# Exploring an antibody interface with a Nostoc acetyltransferase

The starting design is an antibody Fv whose heavy and light chains sit together against a helical face and a nearby strand region of a GCN5-related N-acetyltransferase from Nostoc. All structures and binding outcomes described here are computed, not measured.

Target sequence: MEFQLRQANKDDWDFIWSLRVVTMKDMIAQSYGWDENIQRSYAQESLTGKLILVYGVAVGVITFSDWGEQLHLTWLAIVPQMQRQGLGSNLIQYCQQQATKLGKPLTLQVLRNNPAVSLYRRFGFEISEQNTSDKCKDARLMRW

Starting design: VH: EVQLQQSGPELVKPGASVKVSCKASGYFFEVSIIYWVKQNHGESLEWIAYILVFSDKPFYNQKFQGKATVTLDKSSSTAFMHLNSLTSEDSAVYYCARRENGLRFWGQGTLVTVSA VL: QAVVTQESALTTSPGETVTLTCRSSTGAITEDYDANWVQEKPDHLFSGLIGVTNDRLPGVPARFSGSLTGDKAVLTITGAQTEDEAIYFCALSDIGRYVFGGGTKLTVL

Predicted complex (target, then binder):
């Protein structure tokens, strides 16, 4: 499934926030708890990211942070209705290509209960055994 | 091809309620964004609400909060707008529209007439 | 609340270039994603023309173009045709919330 990317802007806020709630709220509530103010702050970072489009329709968001020594995938989310159709695999490959262009490892954090962990492993991400998340007992740092 | 088919005209008494339907055909209803727009006498347009279909999350123009309620039936690819406590000021043509890059596709409009 | 102002009516002839303008009461329209354009043909036939970032929507004839000029949004029809006789609405977006202008009735004689 092919996709396009477009720069997010302020008009995308309701989409981005609703996507955060739909894709993340249950997992976060079952892990370390859902604080709406904190989660809105995280979602606001994605206003500097990109929307994922399929045939011109917004279906997700992707946000990177360049941490100097590594490229960090801050958030990758797809609306539930478009999941499990090969789009996730294409997006992970895109992320790996961006990291390769920068000559940097690619990292992400994922909740232990997130089913995407198995997908990331199939694409060669490994759990970092030196992951020391002081804030989240159930998050895992993964590295490619 | 995307098409939006609205329900027919309504003639109602003050204080009544109406429910306008907007049936979508074509692709991607489940991830679309549906707007509701009022066309007043004198042809001016005013947004009422929109709904993100994927999350079933509506957003309202403050002016229409308490007046309009937007809902979905995903199995029939239909959006609904319910208008309550109607007055003559609510007499208008009401449209649904699908936003992609802009308000690309529009329904044919539903005339609502509130008359004693 | 912003007020969006458009010409009430314009007249042109087939083959001519015509320019429709859109102004906001709250200041200059300086960002490409703020202005959208919608066409209403007779019998309430609405369709989108120009979307965010002045993109021509798919299927819209190439004679239609959107731009920002100074402090206003502009819709240009290059080589107007008789079927372009319609009402044209400017819509300014603020976080997905539209404010519509009053519409410009274009007559093509």

Residues are numbered sequentially along each chain, and "heavy" and "light" always mark the antibody.

In CDR-L3, light S93 and the backbones of light I95 and G96 hydrogen-bond to target D11. Target D14 meets light R97 and heavy Y50 and F59. In CDR-H2, heavy F54 lies against a largely hydrophobic patch, while heavy F28 in CDR-H1 covers target V54, Y55 and V57.

Each trial mutates the working design, meaning the best so far, and is compared with it.

## CDR-H2, CDR-L3 and the target's N-terminal helix

Trial 1. What does heavy L52S do in CDR-H2?

Result: It is predicted to impair binding severely. The leucine only grazes target D14, F15 and S18, yet with serine the antibody has no reliable placement. Its nonpolar bulk may fill space or support the loop's shape.

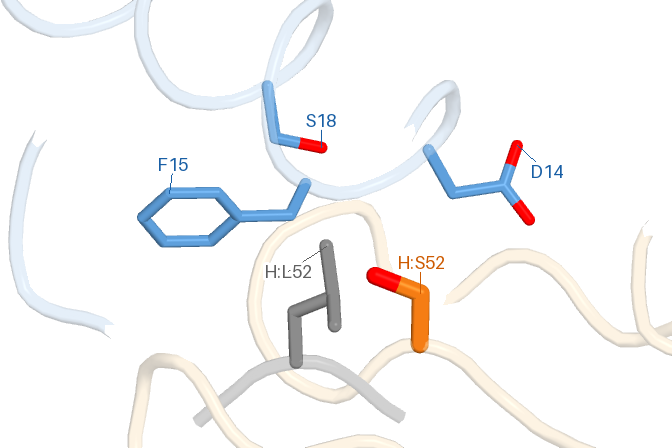
Heavy L52S near target D14, F15 and S18, with the old side chain gray, the new one orange and target residues blue. Each close-up shows one of several predicted models, with close polar atoms joined by dashes; a bond that most other predictions lack is treated as absent in the text.

Trial 2. How does light G96K, in CDR-L3, fare?

Result: This mutation is predicted to be strongly deleterious. The glycine backbone hydrogen-bonds to target D11, whereas the lysine variant cannot be placed with confidence. A positive charge might seem suited to this acidic region, but the loop probably needs glycine's small size or backbone freedom.

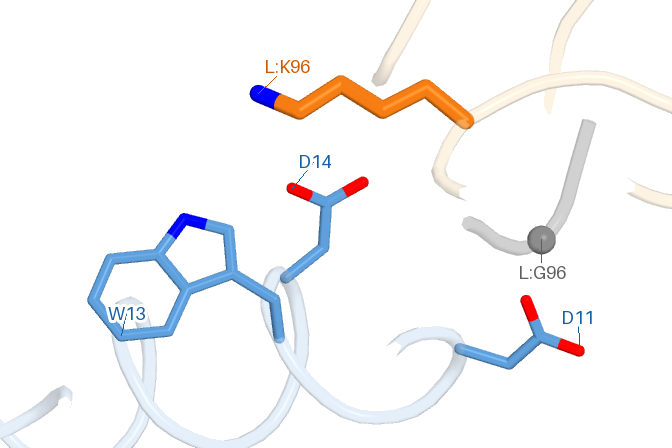
Light G96K laid onto the earlier design's pose, with target D11, W13 and D14.

Trial 3. What happens with heavy L52N?

Result: Binding is predicted to be greatly impaired. Asparagine is closer in size to the leucine that skims target D14, F15 and S18, but the complex again becomes uncertain. Together with serine, this suggests that nonpolar character matters here.

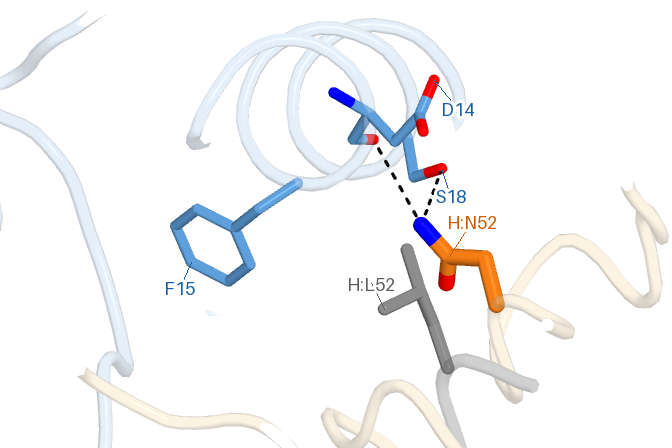
Heavy L52N beside target D14, F15 and S18.

Trial 4. What is the effect of light R97N in CDR-L3?

Result: The predicted effect is highly deleterious. Arginine forms a salt bridge with target D14, and no dependable arrangement emerges with asparagine. The likely reason is that a shorter, neutral side chain cannot replace that charge pair.

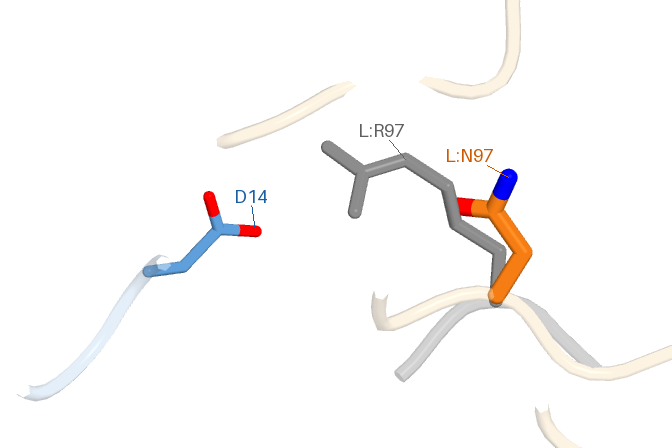
Light R97N superimposed on the earlier design's pose, with target D14.

Trial 5. In the same loop, what follows from light I95N?

Result: It is predicted to improve binding, and it enters the working design. Isoleucine rests against target K10 and hydrogen-bonds through its backbone to target D11. Asparagine keeps only the backbone bond, so the contacts do not explain the gain.

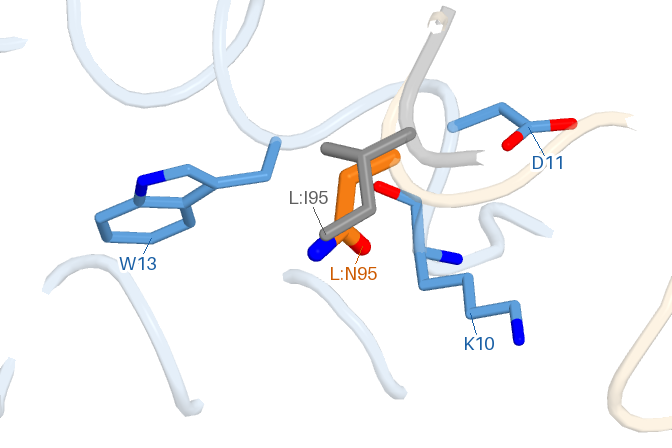
Light I95N with target K10, D11 and W13.

Trial 6. Back in CDR-H2, how does heavy S55G compare?

Result: The mutation is predicted to impair binding sharply. Serine hydrogen-bonds to target S18, while the glycine variant has no well-defined position on the target. Losing the hydroxyl, loosening the loop or both could be responsible.

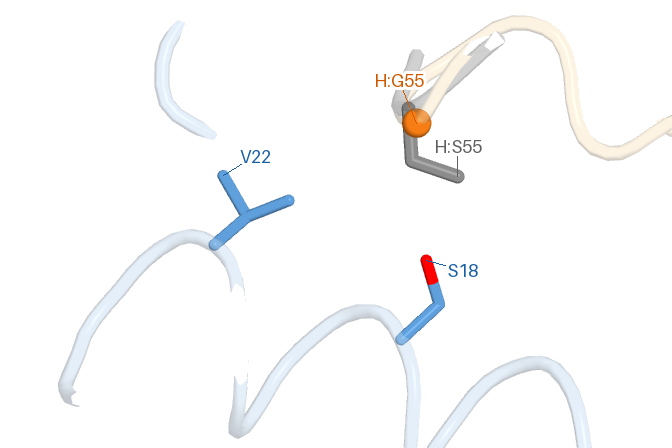
Heavy S55G laid onto the earlier design's pose, with target S18 and V22.

Trial 7. And what about heavy S55R?

Result: This too is predicted to be strongly deleterious. With a long, charged side chain replacing the partner of target S18, no trustworthy complex forms in the model. Since both shrinking and enlarging the residue do poorly, the site appears to suit a small hydrogen-bonding group.

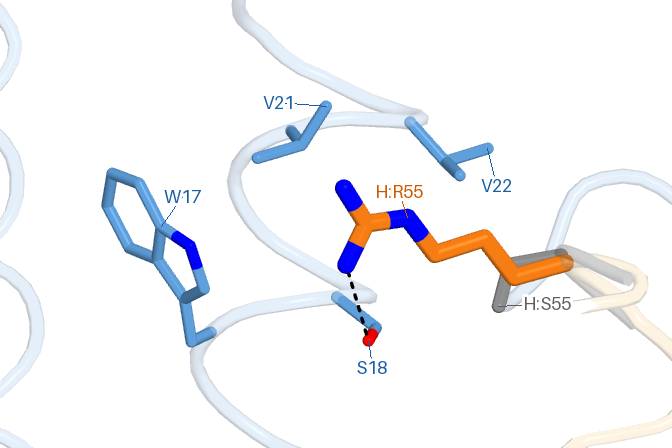
Heavy S55R near target W17, S18, V21 and V22.

Trial 8. What does light S93M do in CDR-L3?

Result: A large impairment of binding is predicted. Serine hydrogen-bonds to target D11, and methionine leaves the antibody's placement unresolved. A longer side chain without a hydroxyl is probably a poor neighbor for the carboxylate.

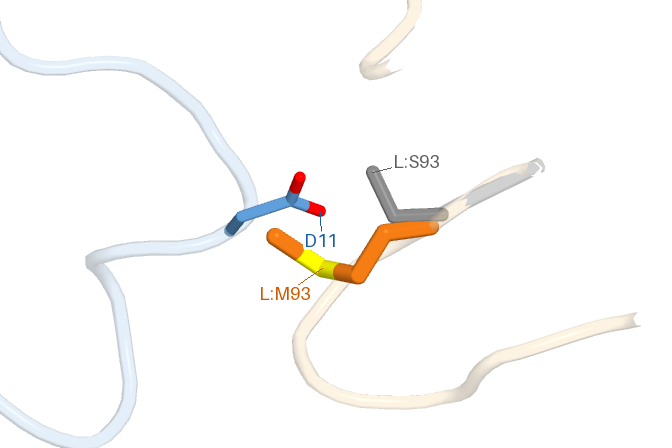
Light S93M superimposed on the earlier design's pose, with target D11.

## Across the heavy-chain loops

Trial 9. How does the design respond to heavy F54N in CDR-H2?

Result: The change is predicted to be severely deleterious. Phenylalanine nestles among target F15, S18, L19, V22 and V79, and its backbone hydrogen-bonds to target Q81. The asparagine variant finds no convincing fit, presumably because a small amide cannot cover this mostly hydrophobic surface.

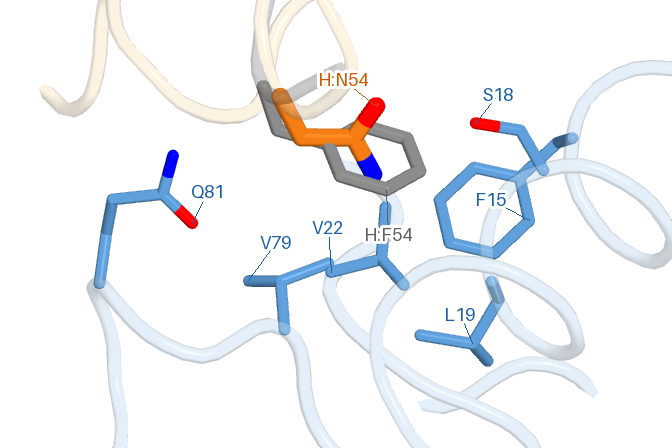
Heavy F54N with target F15, S18, L19, V22, V79 and Q81.

Trial 10. What comes of heavy Y27R in CDR-H1?

Result: It is predicted to be beneficial, and it joins light I95N in the working design. Tyrosine lies against Y55 in a target loop, while arginine only brushes it. That aromatic contact seems dispensable, although the contacts leave the improvement unexplained.

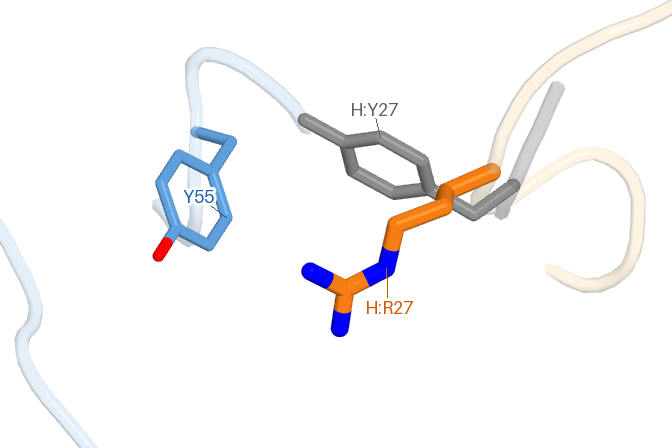
Heavy Y27R beside target Y55.

Trial 11. In CDR-H3, how does heavy R99H fare?

Result: It is predicted to impair binding greatly. Arginine makes marginal contact with target D11 and D12, and histidine makes no consistent contact at all. Elsewhere, light V52 gains contact with target R6, but heavy F28 loses target V54, and light D94 comes close to the likewise negative target D11. Arginine's charge may therefore help hold the antibody in position over this acidic patch.

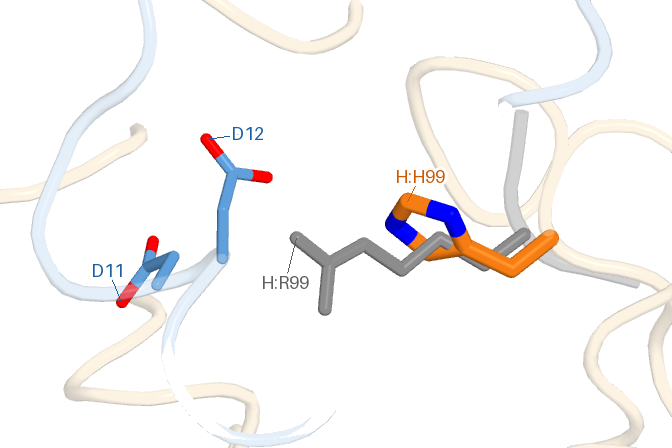
Heavy R99H near target D11 and D12.

Trial 12. What happens when heavy F59W enlarges a ring in CDR-H2?

Result: The swap is predicted to be deleterious. Both rings lean against target D14, so the contacts offer no clear cause. The bulkier tryptophan may simply fit less comfortably.

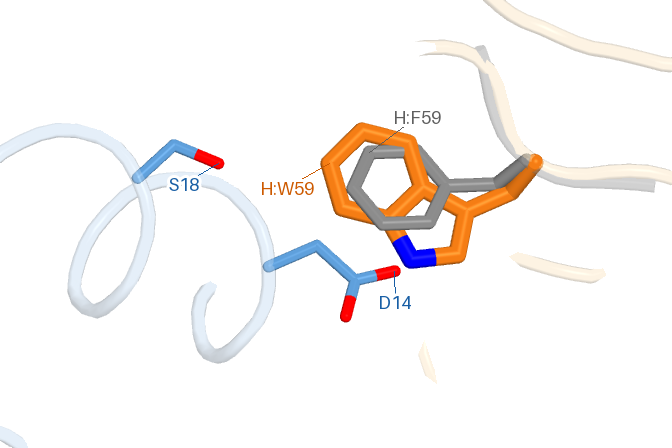
Heavy F59W with target D14 and S18.

Trial 13. What is the effect of heavy F54K?

Result: Binding is predicted to be severely impaired. Lysine removes the ring that covers the patch around target F15, L19 and V22, and the complex can no longer be modelled reliably. As with asparagine, a hydrophilic group seems ill suited to that surface, even on a longer carbon chain.

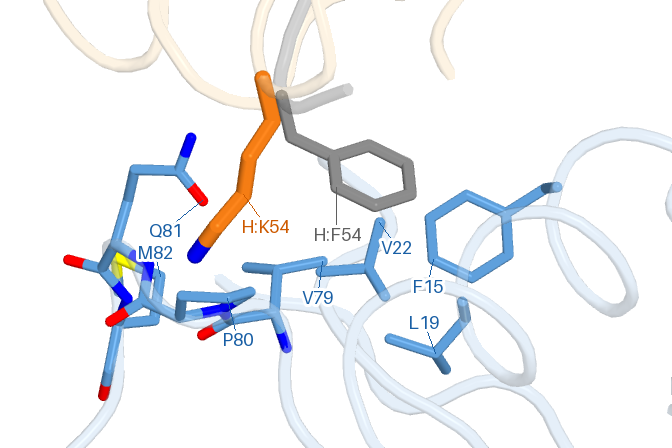
Heavy F54K laid onto the earlier design's pose, with target F15, L19, V22, V79, P80, Q81 and M82.

## Around target K10 to D14

Trial 14. How does heavy Y50M, in CDR-H2, compare?

Result: The prediction is strongly deleterious. Methionine still touches target D14 but lacks tyrosine's hydrogen bond to it. The backbone bonds from light N95 and G96 to target D11 also disappear, suggesting that the tyrosine helps align both chains on the helix.

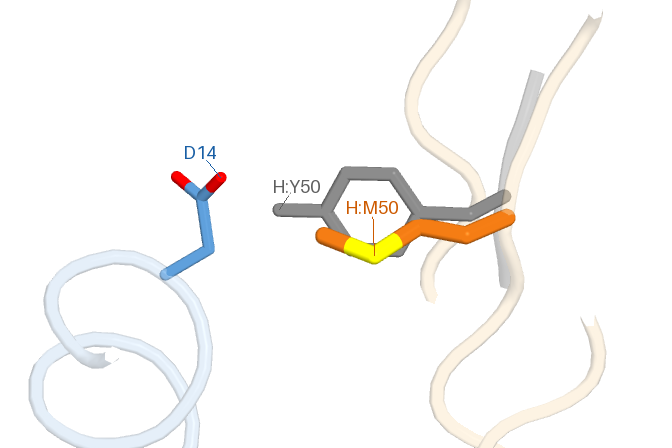
Heavy Y50M beside target D14.

Trial 15. What does light N95Y do in CDR-L3?

Result: It is predicted to improve binding, so tyrosine replaces asparagine in the working design. The backbone bond to target D11 remains, and the ring now rests against target K10 and W13. An aromatic face suits both lysine's carbon chain and tryptophan's ring, which plausibly outweighs a lost contact between heavy E100 and target V57.

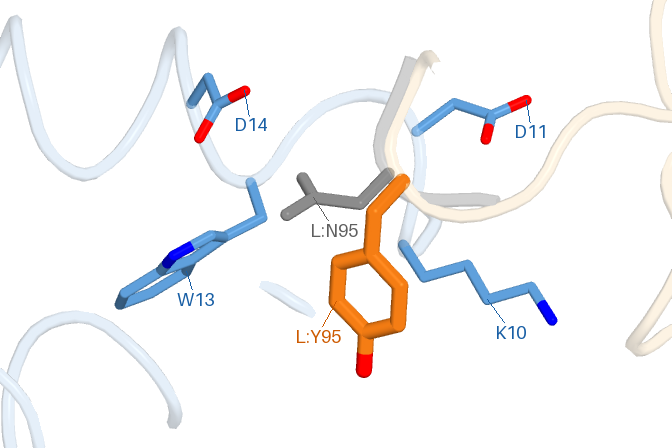
Light N95Y with target K10, D11, W13 and D14.

## The interface as a whole

The best design overall is heavy Y27R + light I95Y, which is predicted to bind far better than the starting design.

Final design: VH: EVQLQQSGPELVKPGASVKVSCKASGRFFEVSIIYWVKQNHGESLEWIAYILVFSDKPFYNQKFQGKATVTLDKSSSTAFMHLNSLTSEDSAVYYCARRENGLRFWGQGTLVTVSA VL: QAVVTQESALTTSPGETVTLTCRSSTGAITEDYDANWVQEKPDHLFSGLIGVTNDRLPGVPARFSGSLTGDKAVLTITGAQTEDEAIYFCALSDYGRYVFGGGTKLTVL

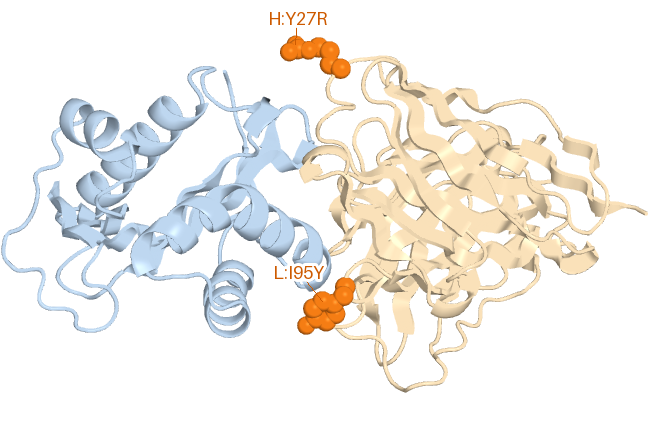
The whole final complex, with the target pale blue, the antibody pale orange and the side chains that differ from the start as orange spheres.

The predictions favor a binder that meets the target's acidic helix with hydrogen-bond donors and positive charge. Target D11 takes a small hydroxyl at light S93 and backbone bonds from light Y95 and G96. Target D14 pairs with heavy Y50 and light R97, with phenylalanine preferred over tryptophan alongside at heavy 59. In the final model, heavy R99 also forms a salt bridge with target D12, and light D94 forms one with target K10.

They also favor aromatic and nonpolar cover beside this polar network: heavy F54 on the hydrophobic patch, leucine at heavy 52, and tyrosine at light 95 against target K10 and W13. Heavy F28 covers the strand region, while its neighbor at heavy 27 does better as arginine than as tyrosine.

The changes to avoid, by these predictions, are polar replacements at heavy 52 and 54, long side chains at light 93 and 96, loss of the hydroxyl-bearing residues at heavy 50 and 55, and removal of the arginines facing the target's aspartates.